The target is a Crp/Fnr family transcriptional regulator from Bradyrhizobium.

Target sequence: MEFVQRSPNRLLAHLSRDDFDLVGGHLRTTQLVHAAELVAAGDDLVDAYFPHSGVISLVVRLTGGEATEIAMIGRDSVFGASAALAGPTALTTAVIQSPGTCSAMPIRRLKEAADQSPTLRAILIRHEQAIFVQAQQSAGCIASHPAMARLARWLLRAKDAGGCDELDFTQEFLGQMLGVRRNAVSYVAAELQKKGAIRFNRGRILITDAIKLEAIACECYGTVKNELSQLKRNPLT

Starting minibinder: GEEEEEERRRERIGRAMFRVLYRIAKQLFKMMGVEAAKRFYEGKEKKADKKDRKRLVELSKIILELLRELERR

Predicted starting complex, target first:
């Protein structure tokens, strides 16, 4: 038996037939272009995005140019559920961390679908809970953990969200994501390589030993992973 | 010095993250309703790491006050 109309996005793929029918006709495939900005904080979000591959980073920026990432959205989730359910203004800037493709649909249509289906609404709320979990842990992590542990955590989260051990990142981008200077990123990445956890490969970072990398990461990686797993397994009660 | 400037940078970033986290929490809790939001947040608080606990307790107080405000609507 062949699966029909399955999406590469796991949220969409696990919708009931009835819920998928509410959204499927409005989905279009688009590209997630590396480093592109989907929306700036304070601007209205027009589309919701369901990644097939690639990763969207939610970032906080200050006027002085400082930035840090608070959450990642990949193929098992959606960016834009809050805009559909609560109002279109983006609470964070969203940038494409890793390239890929996604299904996109108008926020207005997603809102209409959620208004018609309590089941779909509950699923979207669950995925907003996942963003909150990440954001909460990110806030504690930057205050408490050294840059090497934070980079290890970040790489593992990027792997989990994107499903790939090979990660294309500039040092400037990583500096923004971690809230540190680019030179600190270079030093820390070199140390992870010396420890055998990663390898630089022509401007790419390859995770060569995920078990070693996890041992170097702060406990925040495991905390978020466990909480996200719990949210996916246990629907709202 | 340079250490003092780096600490000020982390503090500025931390404050901005906290403001955004508060806004995310406010929207999420409006969508969930008061009782579901209480259960969700209280479950996360119980698992907080010891060295992060003070900051999480402070956040918990703010979140609970937000929940009480939403209940009064």
């Amino acid at each position: 038996m062949e699966f029909v109309q399955r999406s590469p996005n796991r949220l969409l793929a696990h919708l009931s037939r009835d819920d998928f029918d509410l959204v499927g006709g409005h989905l279009r495939t688009t590209q997630l272009v590396h480093a592109a900005e989907l929306v700036a904080a304070g601007d209205d979000l027009v589309d919701a995005y369901f990644p097939h591959s690639g990763v969207i980073s939610l970032v906080v920026r200050l006027t002085g140019g400082e930035a840090t990432e608070i959450a990642m959205i990949g193929r098992d989730s959606v960016f834009g559920a809050s805009a559909a359910l609560a109002g279109p203004t983006a609470l964070t800037t969203a940038v494409i961390q890793s390239p890929g493709t996604c299904s996109a649909m108008p926020i207005r249509r997603l809102k209409e679908a959620a208004d018609q289906s309590p089941t779909l609404r509950a699923i979207l709320i669950r995925h907003e809970q996942a963003i909150f979990v990440q954001a909460q842990q990110s806030a504690g992590c930057i205050a408490s953990h050294p840059a090497m542990a934070r980079l290890a955590r970040w790489l593992l989260r990027a792997k989990d969200a994107g499903g790939c051990d090979e990660l294309d990142f500039t040092q400037e981008f990583l500096g923004q994501m971690l809230g540190v200077r680019r030179n600190a990123v270079s030093y820390v990445a070199a140390e992870l390589q010396k420890k055998g956890a990663i390898r630089f490969n022509r401007g790419r970072i390859l995770i060569t030993d995920a078990i070693k990398l996890e041992a170097i990461a702060c406990e925040c990686y495991g905390t978020v992973k466990n909480e996200l797993s719990q949210l996916k397994r246990n629907p709202l009660t | 010095g340079e250490e003092e400037e780096e600490e000020r940078r982390r503090e500025r970033i931390g404050r901005a993250m906290f403001r955004v986290l508060y806004r995310i929490a406010k929207q999420l809790f409006k969508m969930m309703g008061v009782e579901a939001a209480k259960r969700f947040y209280e479950g996360k608080e119980k698992k907080a790491d010891k060295k992060d606990r003070k900051r999480l307790v402070e956040l918990s107080k703010i979140i609970l006050e937000l929940l009480r405000e939403l209940e009064r609507r």

All structures and binding effects described here come from computation, and none has been measured.

With F40M, in helix 2 of the binder, the predicted hold on the target is essentially unchanged. The phenylalanine lies against target Q129, F132 and V133, and methionine keeps Q129 and F132 while giving up V133. A flexible nonpolar side chain can apparently stand in for the ring. The starting design remains the template, meaning the best design so far, from which each variant is made and against which it is judged.

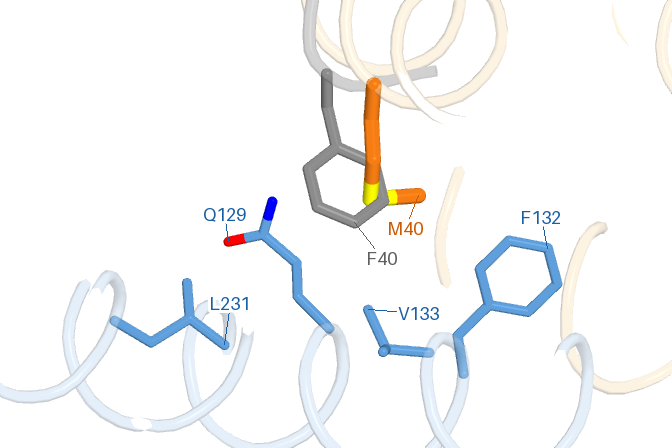
F40M near target Q129, F132 and V133, with the old side chain in gray, the new one in orange and target residues in blue. Here and below, any dashes link polar atoms that lie close in one sampled model; only those that persist from model to model count as bonds in the text.

K44H, in the binder loop after helix 2, leaves predicted binding about where it was. Histidine touches target V133 just as lysine does, which suggests that this contact does not need a full positive charge. The template keeps K44.

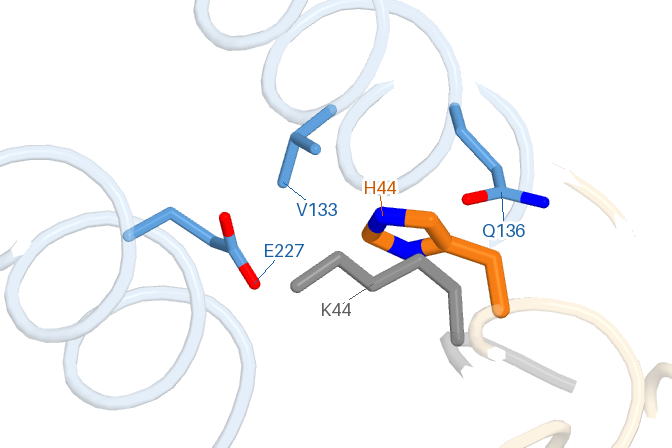
K44H with target V133, Q136 and E227.

In terms of predicted binding, M17N with R23W, both in helix 1, is a large step backward from the template. Binder M17 nestles among target T68, I70, S138, A139 and I142, whereas binder R23 only grazes target L91. The variant cannot be placed reliably on the target, so there are no new contacts to read. A polar amide may be costly to bury in the largely nonpolar site around position 17, but the bulky tryptophan could also be responsible. Neither change is kept.

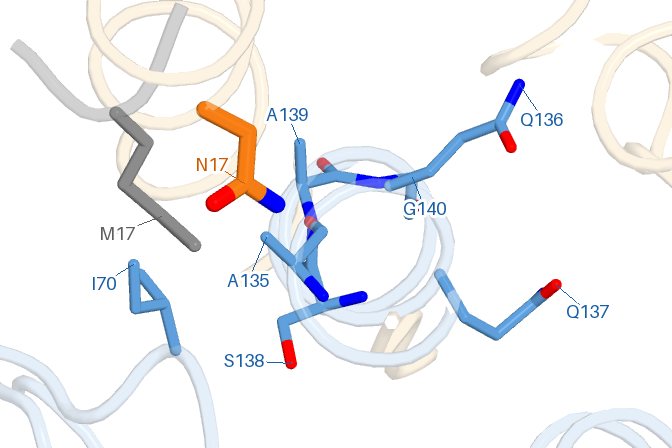
M17N, with the variant laid onto the template's pose, near target I70, S138 and A139.

With L21T applied in helix 1, binding is predicted to be enhanced. Threonine preserves the leucine's contacts with target F132, A135 and Q136 and adds a hydrogen bond to the backbone of A135. A hydroxyl at an interface generally needs a partner to make up for the water it sheds, and finding one here plausibly accounts for the gain. This variant becomes the template.

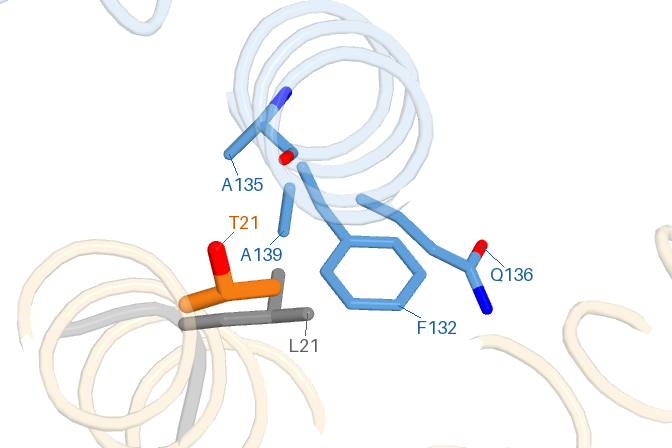
L21T among target F132, A135, Q136 and A139.

With E2R in helix 1 and K46N in the loop, the binder's modelled hold stays much the same. Binder E2 only brushes target R181, and arginine brings a like charge near it. Position 46 has no lasting contact in either form. A new salt bridge from binder E35 to target R121 might offset some repulsion, but the template stays as it is.

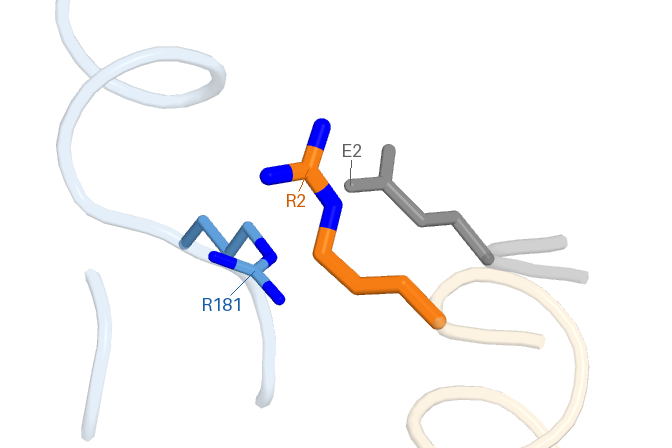
E2R beside target R181.

R12I in helix 1, together with Y41L in helix 2, leaves computed binding about unchanged. Binder R12 touches target L62 and forms a salt bridge with E66, while binder Y41 rests on target F132 and hydrogen bonds to Q136. Neither replacement keeps a steady contact, although binder K44 picks up a hydrogen bond to Q136. Interactions that look attractive in a structure can thus be dispensable or replaceable. The template retains R12 and Y41.

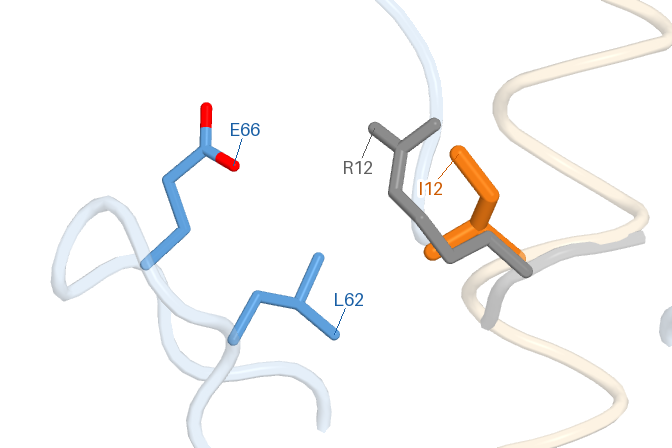
R12I with target L62 and E66.

In terms of predicted binding, R10Q with M17A, both in helix 1, is an improvement over the template. Binder R10 hydrogen bonds to the backbone of target I142 and A143, but its positive charge sits near target R150. Neutral glutamine instead hydrogen bonds to R150 itself and to the backbone of target G179. Alanine at 17 keeps only target A139 from the methionine's broad patch. Relief of repulsion and relief of crowding are both plausible, and this variant cannot separate them. Both changes join T21 in the template.

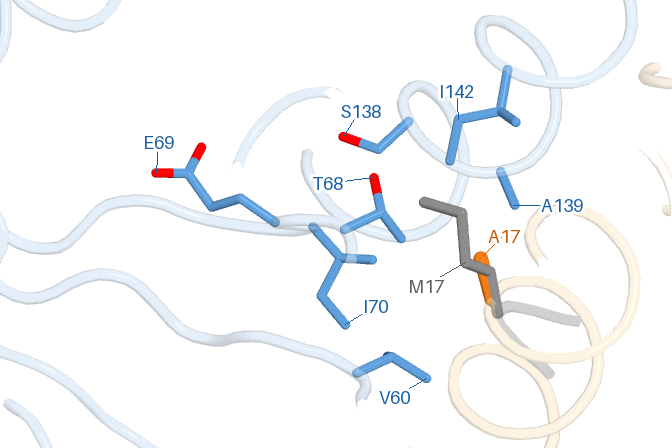
M17A facing target T68, I70, S138, A139 and I142.

With I24L and A25G applied in helix 1, binding is expected to be reduced. Both original residues lean on target F132. Leucine turns to target L91, and glycine hardly reaches F132, so the ring loses cover from both positions. Glycine also tends to destabilize a helix, which may add to the cost. The pair is dropped.

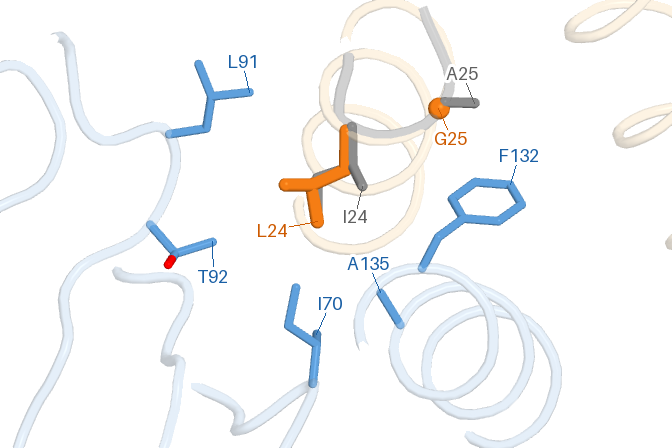
I24L and A25G near target L91 and F132.

With I13Q in helix 1 and K44Y in the loop, the predicted hold loosens sharply. Binder I13 fits against target E66, T68, I142 and G179. Glutamine touches L62 and G179 and hydrogen bonds to T68, but leaves the nonpolar I142. Tyrosine replaces the lysine's glancing contacts with packing and a hydrogen bond at target Q136. Lost hydrophobic packing at 13 is a reasonable suspect, though the tyrosine is not cleared. Despite their new hydrogen bonds, both changes are discarded.

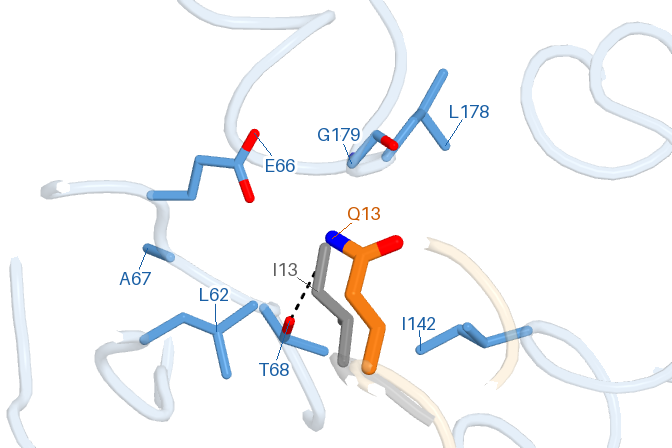
I13Q among target L62, E66, T68, I142 and G179.

Q10D in helix 1, paired with R55N in helix 3, weakens predicted binding. Aspartate might seem a natural partner for target R150, but it is shorter than glutamine and scarcely reaches R150 or G179, losing the hydrogen bonds to them. Binder position 55 trades contact with target A143 for contact with G140 and a hydrogen bond to S144. The salt bridge from binder E6 to target R181 also disappears. The cost could come from either change, and the template keeps Q10 and R55.

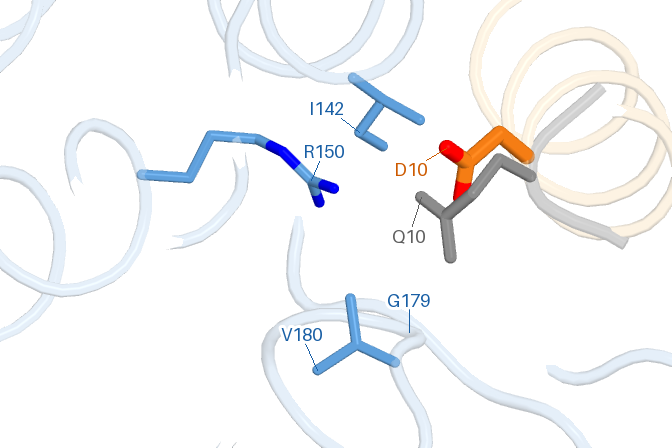
Q10D with target I142, R150 and G179.

In terms of modelled binding, V20F with I24L, both in helix 1, is neither a gain nor a loss. Binder V20 touches only target V60, while phenylalanine also spreads over I70, L91, T92 and A135. Leucine at 24 this time stays on target F132 and adds I131. There seems to be room for a ring at 20, yet the wider contact brings no net benefit, and the template stands.

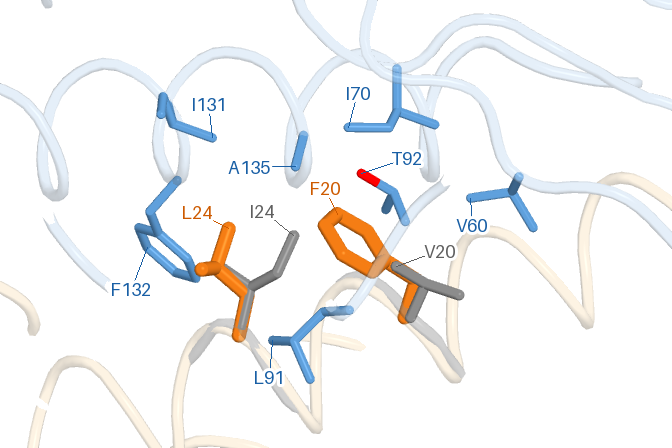
V20F and I24L against target V60, I70, L91, I131 and F132.

With K44E in the loop and R53A in helix 3 applied, computed binding is reduced. Binder K44 lies at the fringe of target V133, E227 and Q230, and glutamate puts a negative charge beside E227. Alanine at 53 gives up a faint contact with target E219. Both changes remove positive charge near acidic target residues, so poorer electrostatics is a likely explanation. Neither is carried forward.

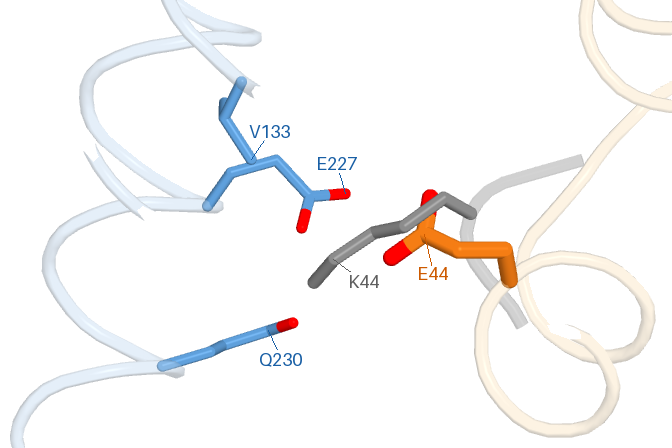
K44E near target V133, E227 and Q230.

With R9K and V20Q, both in helix 1, the predicted hold is about unchanged. Binder R9 lies along target E66 and V180 and hydrogen bonds to the backbone of G179, whereas lysine keeps only E66. Binder Q10 also loses its hydrogen bonds to target R150 and G179. Meanwhile, glutamine at 20 touches target V60 and I70 and hydrogen bonds to T92 and the backbone of L91. Gains and losses may cancel, and the template is retained.

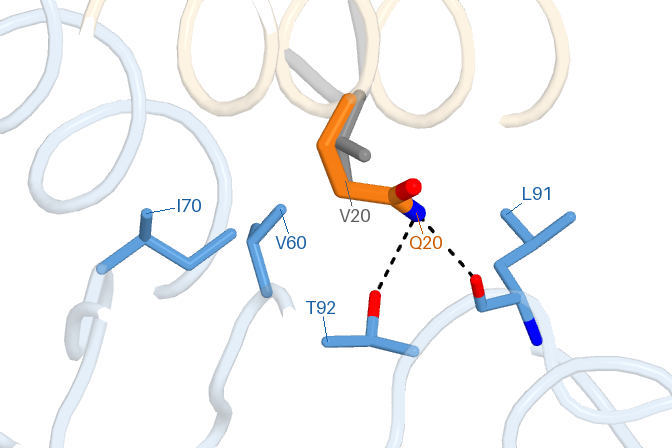
V20Q with target V60, I70, L91 and T92.

G14A with I24L, both in helix 1, strengthens predicted binding. Glycine at 14 hardly meets target I142, but the alanine methyl settles against it, and alanine also favors a helix. Leucine at 24 moves from target F132 to L91. Since I24L has also appeared in a losing pair and a neutral pair, G14A is the likelier source of the gain, although neither is tested alone. Both enter the template.

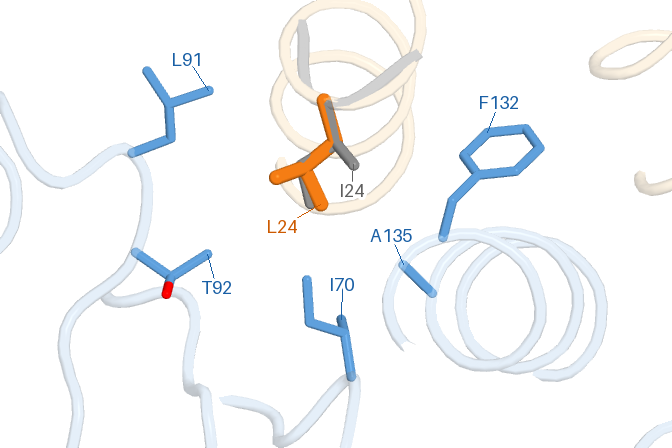
I24L near target L91, T92 and F132.

In terms of computed binding, F18Y in helix 1 with K38R in helix 2 is a step backward. Either ring at 18 touches target A139, and neither side chain at 38 engages the target steadily. Elsewhere, binder D52 and L56 lose their packing against target H145 and Q137, respectively. Contacts at the changed positions do not explain the result, and the variant is set aside.

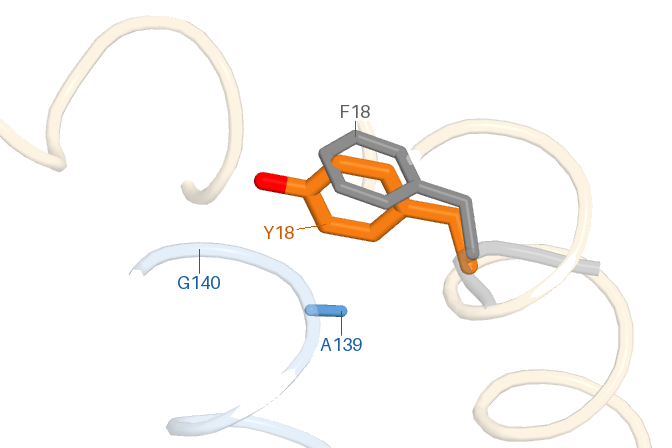
F18Y beside target A139 and G140.

With L67K applied in helix 3, binding is predicted to be greatly reduced. Neither residue has a steady target contact, yet binder T21 loses its packing against target A135, and binder Y41 lets go of target Q136. The leucine may help hold the binder's own helices together, in which case a charged replacement could disturb the interface from behind. The template keeps L67.

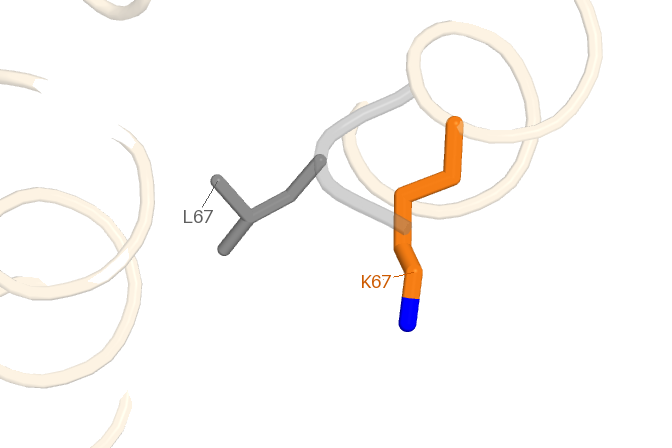
L67K, with the old binder laid onto the new pose and no target residue close enough to draw.

With R9F in helix 1, the modelled hold loosens greatly. Phenylalanine touches target E66 and G179 but loses the arginine's contacts with V180 and R181 and its hydrogen bond to the G179 backbone. Binder I13, A14 and A16 lose contacts too. Lysine, alongside V20Q, was tolerated without that hydrogen bond, so the position may chiefly favor a flexible, positive side chain near target E66. R9 stays.

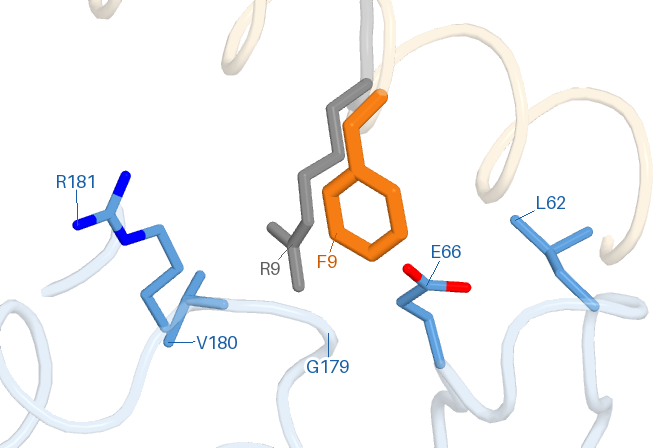
R9F with target E66, G179, V180 and R181.

E5T combined with R9F, both in helix 1, strongly weakens predicted binding. Binder E5 has no steady contact in the template, and threonine only skims target R181. The phenylalanine now reaches target E66, G179, V180 and R181, still without the backbone hydrogen bond. Restored packing does not rescue it, which supports the idea that the chemistry at 9 matters more than its coverage. Neither change is kept.

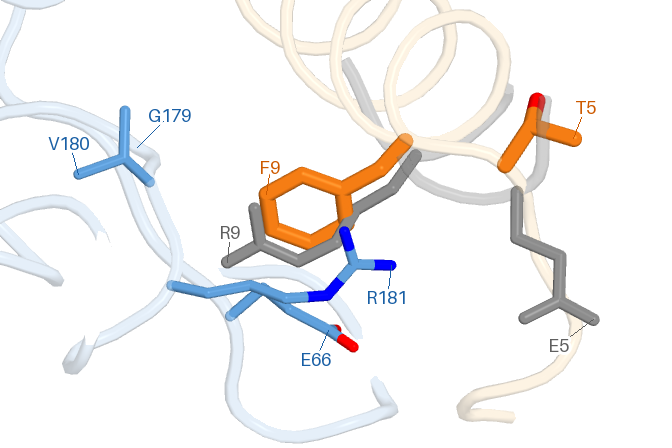
R9F and E5T near target E66, G179, V180 and R181.

The best design overall is the template carrying R10Q, G14A, M17A, L21T and I24L. It is predicted to bind far better than the starting design, and its interface is modelled with confidence.

Final sequence: GEEEEEERRQERIARAAFRVTYRLAKQLFKMMGVEAAKRFYEGKEKKADKKDRKRLVELSKIILELLRELERR

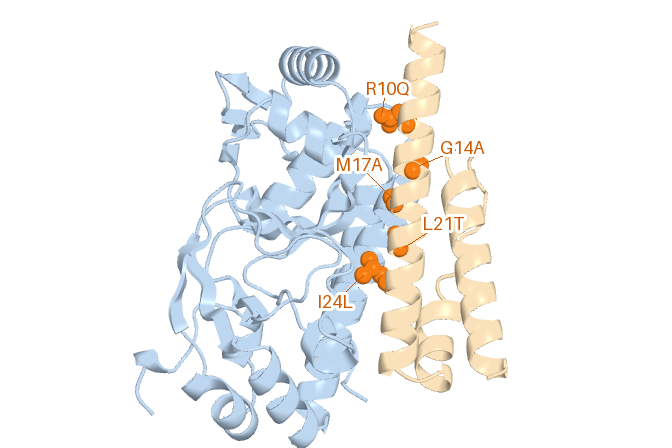
The whole final complex, with the target in pale blue, the binder in pale orange and the side chains that differ from the start as orange spheres.

The predictions favor a binder whose first helix carries most of the interface. Near target E66, R150 and G179, they favor a long, positive side chain at binder position 9 and a neutral hydrogen bonding one, glutamine, at 10. Along target I142 and A139, the preferred combination is hydrophobic I13 with small alanines at 14 and 17. Threonine at 21, bonded to the backbone of target A135, is the only gain traced to a single change, so the preferences drawn from pairs are less certain.

Farther along, binder L24 meets target L91, while binder A25, L28, F40 and Y41 gather around target F132 as a largely nonpolar surface. Binder positions 12, 20, 40 and 41 tolerate the substitutions tried. The predictions argue against phenylalanine at 9 and lysine at 67, even though the latter lies away from the target. More tentatively, they discourage polar amides at 13 and 17, aspartate at 10, glycine at 25, the pairing of Y18 with R38, and a shift toward negative charge opposite target E219 and E227.